# Mutating a helical minibinder against UPF0102 protein US96_C0013G0009

The starting design was an 82-residue helical minibinder that lay against UPF0102 protein US96_C0013G0009, from the Microgenomates group, mainly through its first and fourth helices. All structures here were modelled, and every effect on binding was computed from those models rather than measured.

Target sequence: MSEIQARRDHGEKLEFMKISNPTARMGEDLAANFLKKKGYKIIDRNFRLGYGEIDIIAVKKNTLVFVEVKTRRGSLYGTPFEQISSNKLRTIVRTAQFYKLNNPKLPGSLRIDAIGVILDENMNLKDLQHIENITL

Starting binder: QNEFMKLLQEFFEELRKLEERAQGSGSMSKKEVKKELKKIQKKFKKKFKKVIKKNPDDKQLQNFDFEELVEDYSEEFLERLQ

Predicted starting complex, target first:
């Protein structure tokens, strides 16, 4: 019972000590900033539904975009997208569909994207790759 | 207020309770877990169907595949127990 977390009451941000992977948090922030620069409007982050997690939810034009972010340090591993199993992708799709169902005024065209973030040893951005529409 | 949301939260709570039973003293066999999961699935598919019937004018809800949602999350539940 370590996921208490339905407290999305963002009217006032409460300062919590979050137990999170600093590398993953840095990568998510970098991905969010990248998306903003590309004209996306970030509407939610770290949405959870049961076992489904979506790192970033954004809108661009008439598309509701759900983004999975994978962050790595160095260059020792393959591309981030080799880590998204078919079962996880199905769960992401169901979670995204539920999000849209519960937010009917958001755009009806849905898209699942992935962003890979590679950081160097000093936690500086080394590379960022945005792959649109990974369900195709 | 959102009755669909409440049902989904209850569904995940039932999965959490089943996980606790499966890993508690006298742990359940794989077959026993699947049997209890089927009961949960049947229960919630029926409850979701009732909510959908109550909202005939909600086209998005009418077109939502809640049975597949229940199945997909149940499969993920089983994978996480292994």
């Amino acid at each position: 019972m370590s996921e208490i977390q339905a407290r999305r009451d963002h009217g006032e941000k409460l300062e919590f000590m979050k137990i999170s992977n600093p590398t993953a948090r840095m990568g998510e922030d970098l991905a969010a900033n990248f998306l903003k620069k590309k004209g996306y409007k970030i509407i939610d982050r770290n949405f959870r539904l049961g076992y489904g997690e979506i790192d970033i939810i954004a809108v661009k034009k008439n598309t509701l975009v759900f983004v999975e972010v994978k962050t790595r340090r160095g260059s020792l591993y393959g591309t981030p997208f080799e880590q998204i199993s078919s079962n996880k992708l199905r769960t992401i799709v169901r979670t995204a569909q539920f999000y849209k169902l519960n937010n009917p005024k958001l755009p009806g065209s849905l898209r699942i994207d992935a962003i890979g973030v590679i950081l160097d040893e000093n936690m500086n951005l080394k590379d960022l790759q945005h792959i649109e529409n990974i369900t195709l | 207020q959102n009755e669909f949301m409440k049902l989904l939260q209850e569904f995940f709570e039932e999965l959490r309770k089943l996980e606790e039973r499966a890993q508690g003293s006298g742990s359940m066999s794989k077959k026993e877990v699947k049997k209890e999961l089927k009961k949960i699935q049947k229960k919630f598919k029926k409850k979701f169907k009732k909510v959908i019937k109550k909202n005939p004018d909600d086209k998005q809800l009418q077109n939502f595949d809640f049975e597949e949602l229940v199945e997909d999350y149940s499969e993920e539940f089983l994978e996480r127990l292994q």

Binder Phe4, Met5, Leu8, Leu61 and Phe64 gathered around a hydrophobic patch formed by target Phe98 and Leu101, while binder Phe12 covered target Leu49 and Gly50. On helix 4, binder Tyr73, Glu76, Phe77 and Arg80 surrounded Tyr51 in a target loop. The same helix carried Glu68, Asp72 and Glu75, which formed salt bridges with the target's Arg90 and Arg94 pair. Each step mutated the template, meaning the best design so far, and was compared with it.

## Step 1: Glu68Leu + Tyr73Trp

With Glu68Leu + Tyr73Trp, predicted affinity fell. Binder Glu68 had paired with target Arg94, and binder Tyr73 had hydrogen-bonded to target Thr95 and the Leu49 backbone. The variant could not be placed reliably, so its contacts are unknown. Tryptophan may have been too bulky, but the two mutations were not separated.

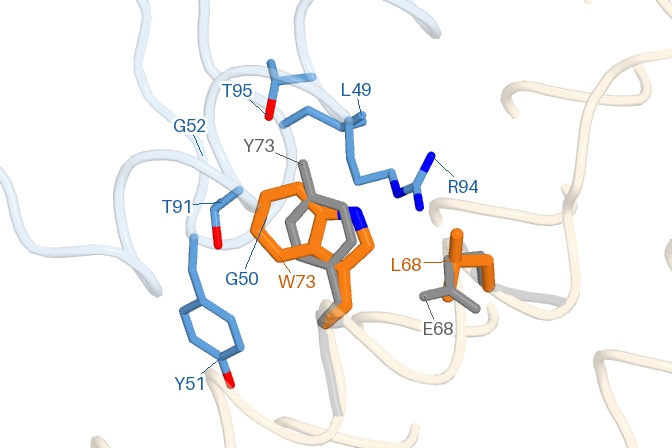
Tyr73Trp + Glu68Leu overlaid on the earlier pose, with old side chains in gray, new ones in orange, and target residues including Leu49, Tyr51, Arg94 and Thr95 in blue. Dashes in these pictures mark polar contacts in a single prediction; the discussion ignores those that don't recur across predictions.

## Step 2: Tyr73Arg + Phe77Tyr

Predicted affinity fell sharply with Tyr73Arg + Phe77Tyr. Both original helix 4 rings had leaned on target Tyr51, and no dependable binding mode emerged for their replacements. Arginine would bring a positive charge beside hydrophobic target Leu49 and near target Arg94, a plausible source of trouble.

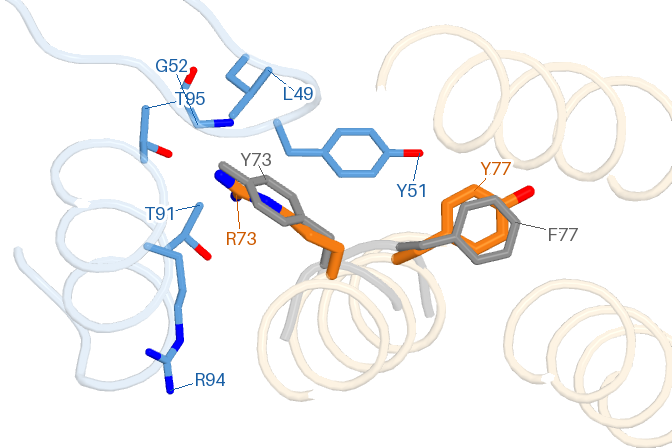
Tyr73Arg + Phe77Tyr overlaid on the earlier pose, near target Leu49, Tyr51 and Arg94.

## Step 3: Phe64Lys + Glu76His

Phe64Lys + Glu76His gave a much lower predicted affinity. Phe64, in a binder loop, had rested against target Gln97, Phe98 and Leu101, and binder Glu76 against target Tyr51. The new arrangement was uncertain, though a charged lysine seems a poor substitute for a ring on that greasy patch.

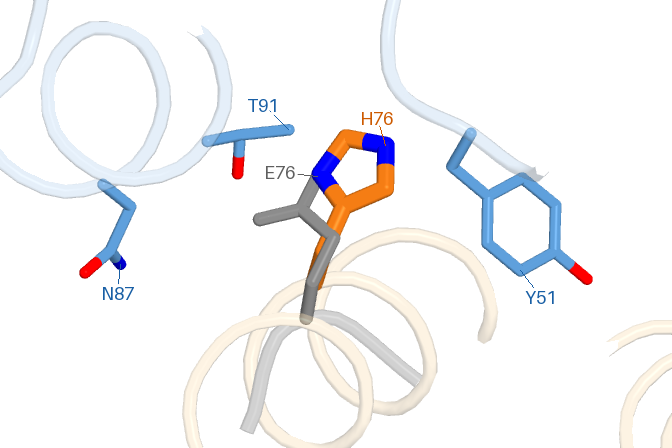
Glu76His with target Tyr51, Asn87 and Thr91.

## Step 4: Glu76Tyr

Glu76Tyr raised predicted affinity. Where the glutamate had contacted only target Tyr51, the tyrosine also reached Asn87, Lys88 and Thr91 on the target helix. Its broad ring probably filled the space between loop and helix. Binder Leu15 also gained contact with target Tyr51, and binder Tyr73 with target Gly52. This variant became the template.

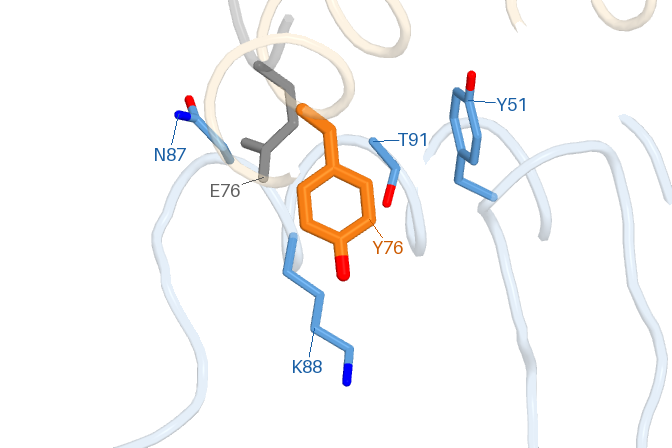
Glu76Tyr with target Tyr51, Asn87, Lys88 and Thr91.

## Step 5: Phe64Thr + Glu79Leu

After Phe64Thr + Glu79Leu, predicted affinity was far lower, and the binder's placement was unresolved. Threonine is probably too small to cover target Phe98 and Leu101 as the ring had. Leucine, in turn, cannot make the hydrogen bonds that binder Glu79 had formed with target Ser85 and Asn87. Either loss could have mattered.

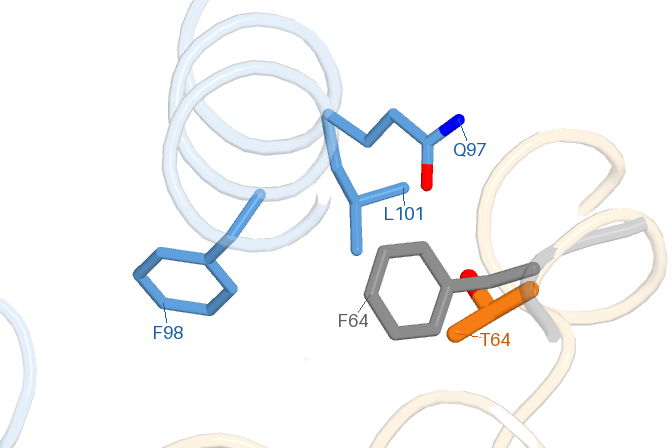
Phe64Thr overlaid on the earlier pose, beside target Gln97, Phe98 and Leu101.

## Step 6: Leu8Arg + Leu15Phe

Leu8Arg + Leu15Phe, both in helix 1, brought a steep fall in predicted affinity. Binder Leu8 had touched target Phe98, and binder Leu15 target Tyr51. Without a trustworthy model of the variant, a charge in the hydrophobic contact at position 8 and crowding at position 15 both remain possible causes.

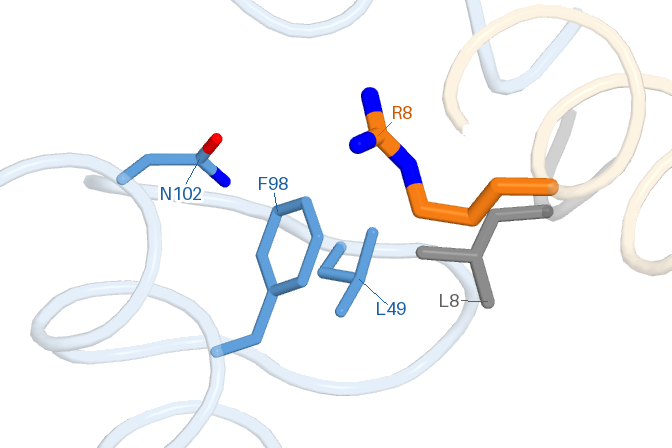
Leu8Arg overlaid on the earlier pose, near target Leu49, Phe98 and Asn102.

## Step 7: Leu69Lys + Glu75Leu

Predicted affinity was much lower for Leu69Lys + Glu75Leu. Binder Leu69 had grazed target Arg94, while binder Glu75 had formed a salt bridge with target Arg90. The new contacts could not be established, but adding a positive charge and removing a negative one opposite two arginines was probably unfavorable.

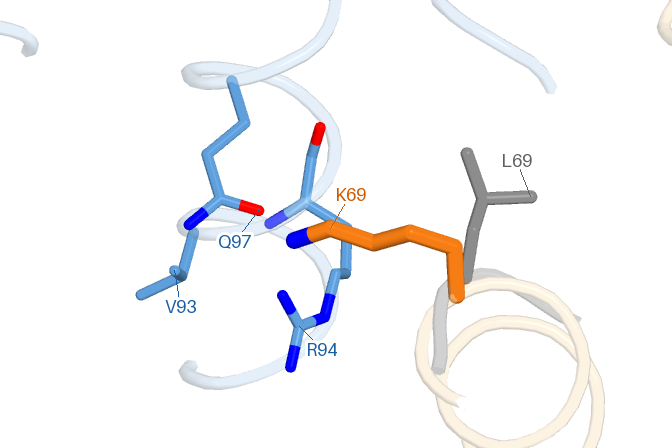
Leu69Lys overlaid on the earlier pose, near target Val93, Arg94 and Gln97.

## Step 8: Met5Asn + Arg16Tyr

With Met5Asn + Arg16Tyr, predicted affinity rose sharply. In helix 1, binder Asn5 kept methionine's contact with target Phe98 and added a hydrogen bond to target Asn102. Binder Tyr16 settled against target Tyr51, which the arginine had only brushed, and binder Gln1 gained contact with target Leu101. Either mutation could account for the gain, and both joined Glu76Tyr in the template.

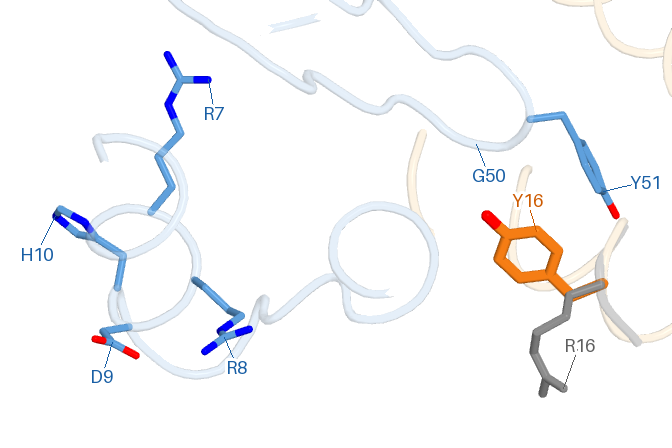
Arg16Tyr with target Gly50, Tyr51 and the stretch from Arg7 to His10.

## Step 9: Phe64Leu + Glu79Gln

Phe64Leu + Glu79Gln lowered predicted affinity greatly. Binder Leu64 lost target Phe98 and scarcely reached target Gln97 and Leu101. Binder Gln79 kept the hydrogen bond to target Asn87 but not the one to Ser85, and binder Tyr73 shifted away from target Leu49. Together with steps 3 and 5, this suggests that position 64 needs its ring, although it was never mutated alone.

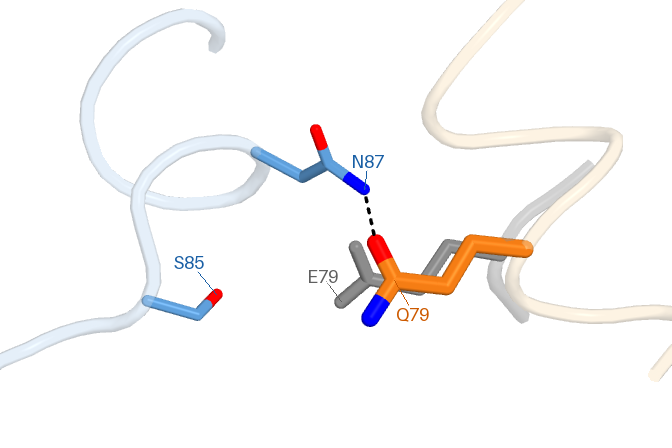
Glu79Gln with target Ser85 and Asn87.

## Step 10: Tyr16Met + Phe77Val

Tyr16Met + Phe77Val left predicted affinity about level, so the template was kept. Both new side chains still met target Tyr51, and binder Met16 added a backbone hydrogen bond to it and a contact with target Gly50. Meanwhile, binder Tyr73 lost target Leu49, and binder Glu75 lost its salt bridge. Gains and losses may have cancelled.

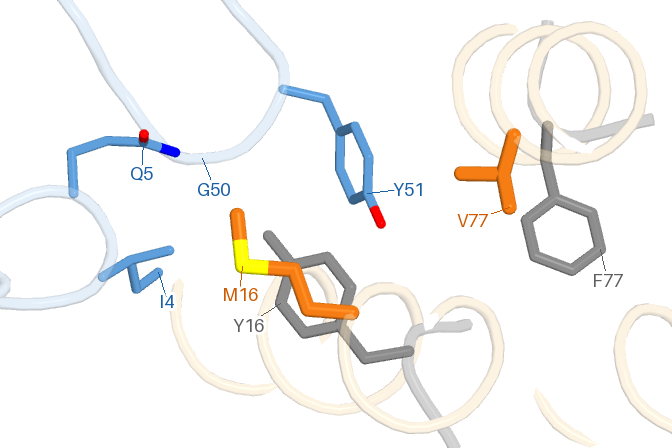
Tyr16Met + Phe77Val with target Ile4, Gln5, Gly50 and Tyr51.

## Step 11: Gln60Arg + Tyr76Arg

Predicted affinity fell with Gln60Arg + Tyr76Arg. On helix 3, binder Arg60 stayed against target Pro104 and added a hydrogen bond to the target Leu101 backbone. Binder Arg76, however, lost target Asn87 and put its charge close to target Lys88. That repulsion and the missing ring are the likelier explanation.

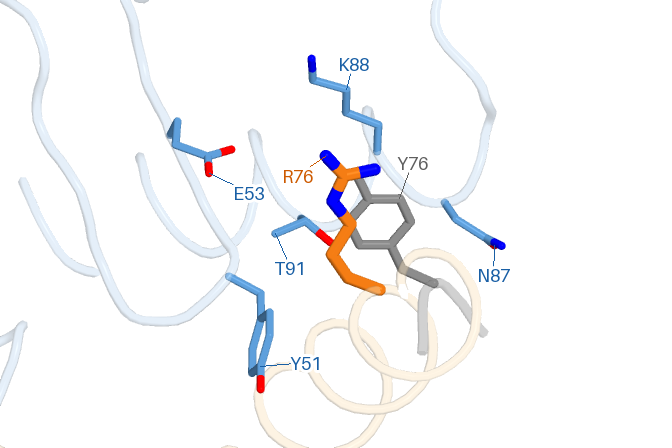
Tyr76Arg with target Tyr51, Glu53, Asn87, Lys88 and Thr91.

## Step 12: Phe12Asp

The single mutation Phe12Asp caused a large fall in predicted affinity. The aspartate kept target Gly50 and hydrogen-bonded to the target Tyr51 backbone, but no longer covered target Leu49. Binder Tyr73 also lost its packing against that leucine, and binder Tyr16 and Tyr76 came away from target Tyr51. One new hydrogen bond apparently could not replace a ring that supported the surrounding packing.

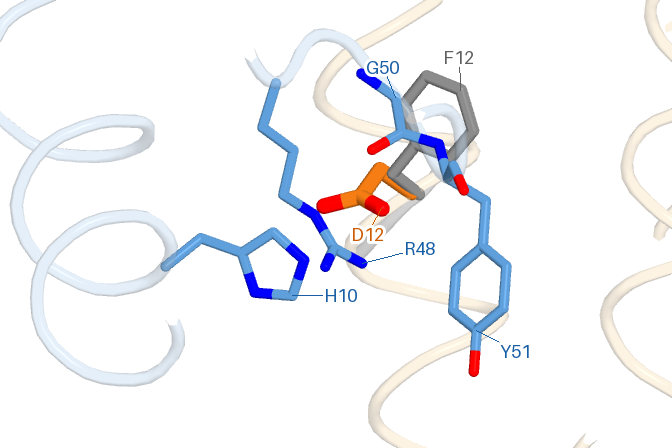
Phe12Asp, with the old binder overlaid on the new pose, near target His10, Arg48, Gly50 and Tyr51.

## Step 13: Leu69Glu + Glu75Asp

For Leu69Glu + Glu75Asp, predicted affinity was far lower. Binder Leu69 had lain against target Arg94, and binder Glu75 had paired with target Arg90; the variant had no reliable placement. An extra acid near an arginine might look attractive, but variants with either charge at position 69 fared badly, hinting that leucine's nonpolar packing mattered more.

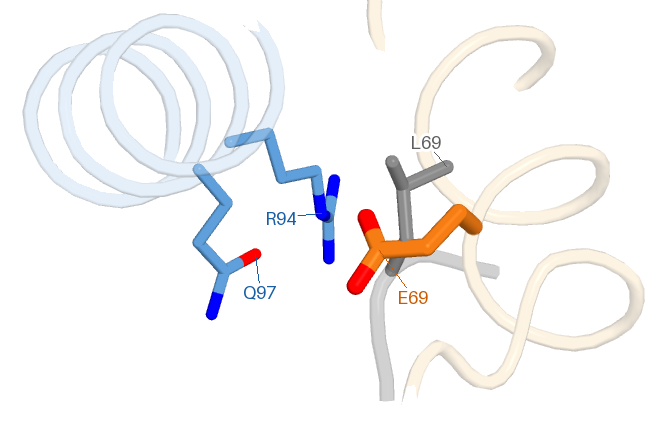
Leu69Glu with target Arg94 and Gln97.

## Step 14: Gln60Met + Phe77Ile

Gln60Met + Phe77Ile sent predicted affinity steeply down. Binder Gln60 had touched target Pro104 and binder Phe77 target Tyr51, but the new complex was too uncertain to read. The contacts do not explain so large a fall, especially since valine at position 77 had been tolerated in step 10.

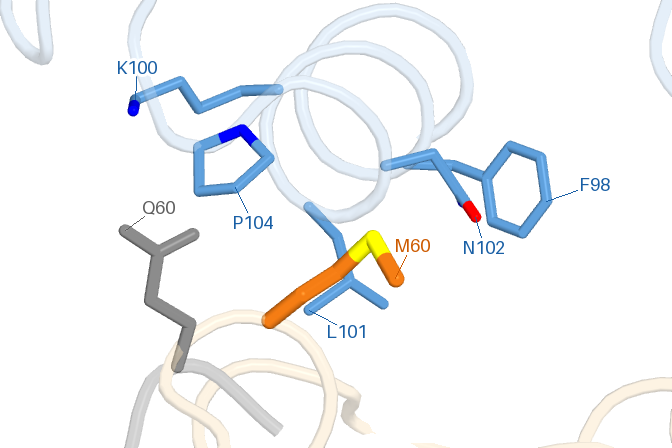
Gln60Met overlaid on the earlier pose, near target Leu101, Asn102 and Pro104.

## Step 15: Leu8Gly

Predicted affinity fell heavily with Leu8Gly. The leucine had spanned target Leu49 and Phe98, whereas glycine made only a glancing contact with the latter. Binder Phe4 and Leu69 picked up contacts with target Phe98 without making up the loss. Removing the side chain probably left a cavity, and glycine may also have loosened helix 1.

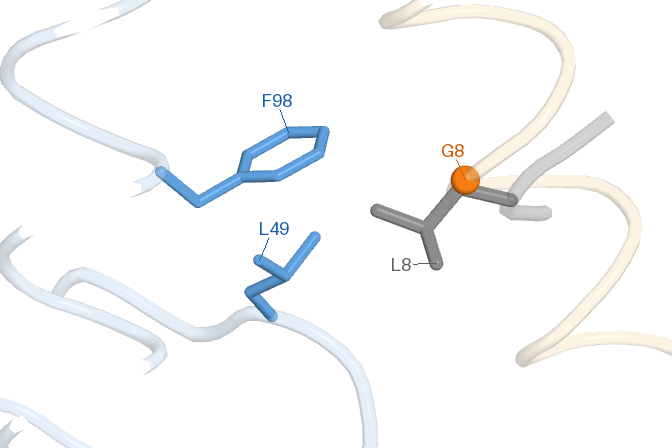
Leu8Gly with target Leu49 and Phe98.

## Step 16: Glu19Val + Tyr76Leu

Glu19Val + Tyr76Leu had a much lower predicted affinity than the template. Binder Glu19, on helix 1, had touched and hydrogen-bonded to target Tyr51, which valine hardly reached. Binder Leu76 kept target Tyr51 and Thr91 but lost Asn87 and Lys88, and binder Glu79 lost its bond to target Ser85. Both replacements seem to have been too short for their sites.

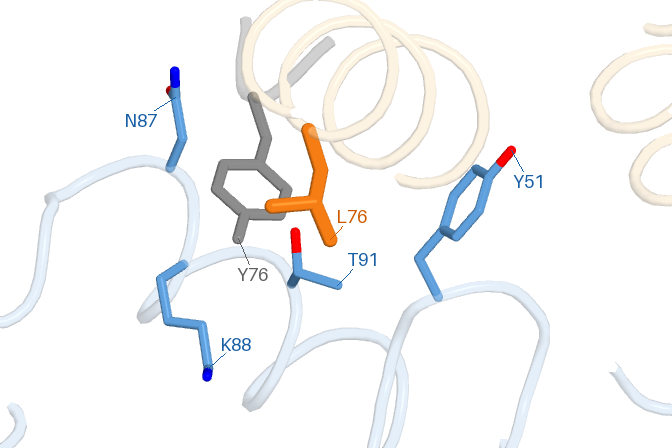
Tyr76Leu with target Tyr51, Asn87, Lys88 and Thr91.

## Step 17: Tyr16Ser + Leu61Arg

With Tyr16Ser + Leu61Arg, predicted affinity was lower. Binder Ser16 gave up target Tyr51 and found no lasting partner. Binder Arg61, on helix 3, retained target Leu101 and hydrogen-bonded to target Asn102, but binder Gln1 and Phe4 lost their hold on that leucine. Packing lost at either end of helix 1 could explain the result.

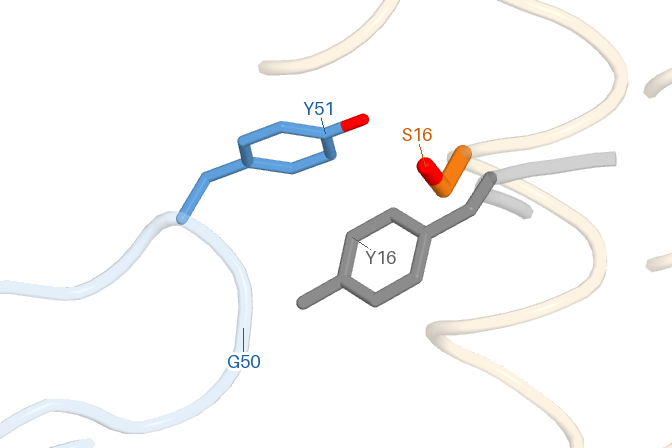
Tyr16Ser with target Gly50 and Tyr51.

## Step 18: Glu68Gln + Tyr73Phe

Predicted affinity rose with Glu68Gln + Tyr73Phe, and both entered the template. Binder Gln68 still lay against target Arg94, without the salt bridge. Binder Phe73 gave up tyrosine's hydrogen bonds, kept target Leu49, Tyr51 and Gly52, and added Thr91. Binder Phe12 also reached target Tyr51. Burying polar groups costs them their contact with water, so the lost bonds may have been worth less than the improved packing. Neither mutation was tested alone.

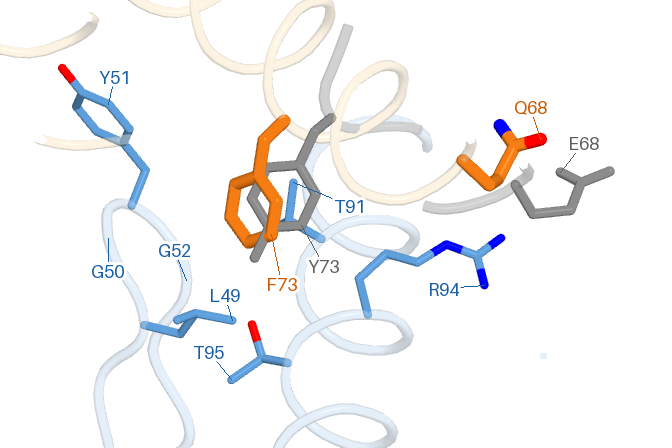
Tyr73Phe + Glu68Gln with target Leu49, Tyr51, Gly52, Thr91, Arg94 and Thr95.

## Step 19: Glu75Asp + Arg80Ile

After Glu75Asp + Arg80Ile, predicted affinity was essentially unchanged, and the pair was not carried forward. Binder Glu75 had by now only skimmed target Asn87, whereas Asp75 formed a salt bridge with target Arg90. Binder Ile80 met target Tyr51 as arginine had, and binder Glu79 lost its packing against target Asn87. Aspartate's tolerance here points to Leu69Glu as the likelier problem in step 13, though the template differed.

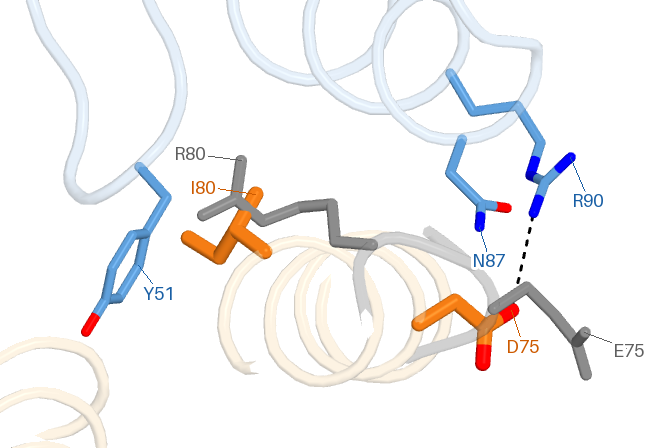
Glu75Asp + Arg80Ile with target Tyr51, Asn87 and Arg90.

## The final design and what this target wants

The best design came from step 18 and carried Met5Asn + Arg16Tyr + Glu68Gln + Tyr73Phe + Glu76Tyr. Its predicted affinity was far higher than the starting design's, and its interface was modelled with confidence.

Final binder: QNEFNKLLQEFFEELYKLEERAQGSGSMSKKEVKKELKKIQKKFKKKFKKVIKKNPDDKQLQNFDFEQLVEDFSEYFLERLQ

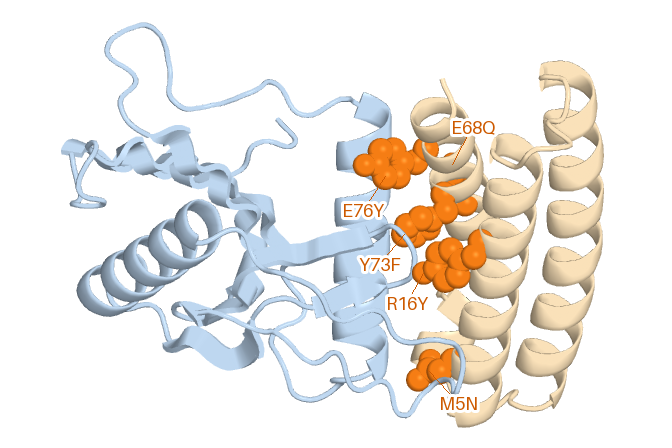
The final complex, with the target in pale blue, the binder in pale orange and the side chains that differ from the start as orange spheres.

The predictions favor a binder that encloses target Tyr51 and covers its neighbor Leu49 with large, mostly uncharged side chains. That means phenylalanine at binder positions 12 and 73, tyrosine or perhaps methionine at 16, and a tyrosine at 76 that reaches across to the target helix. Around target Phe98 and Leu101, they favor binder Leu8 and Phe64, with binder Asn5 offering a hydrogen bond at the edge. The evidence is firmest for positions 8, 12 and 76, which were mutated singly.

Along the target's arginine pair, the favored design kept acidic Asp72 and nonpolar Leu69, while salt bridges from positions 68 and 75 appeared dispensable. It also kept the hydrogen bonds of binder Glu19 and Glu79. The predictions argue against shrinking binder positions 8, 64 or 76, putting charges at 8, 12, 64, 69 or 73, or placing a positive side chain beside target Lys88. They also caution against giving up hydrophobic coverage just to gain a hydrogen bond.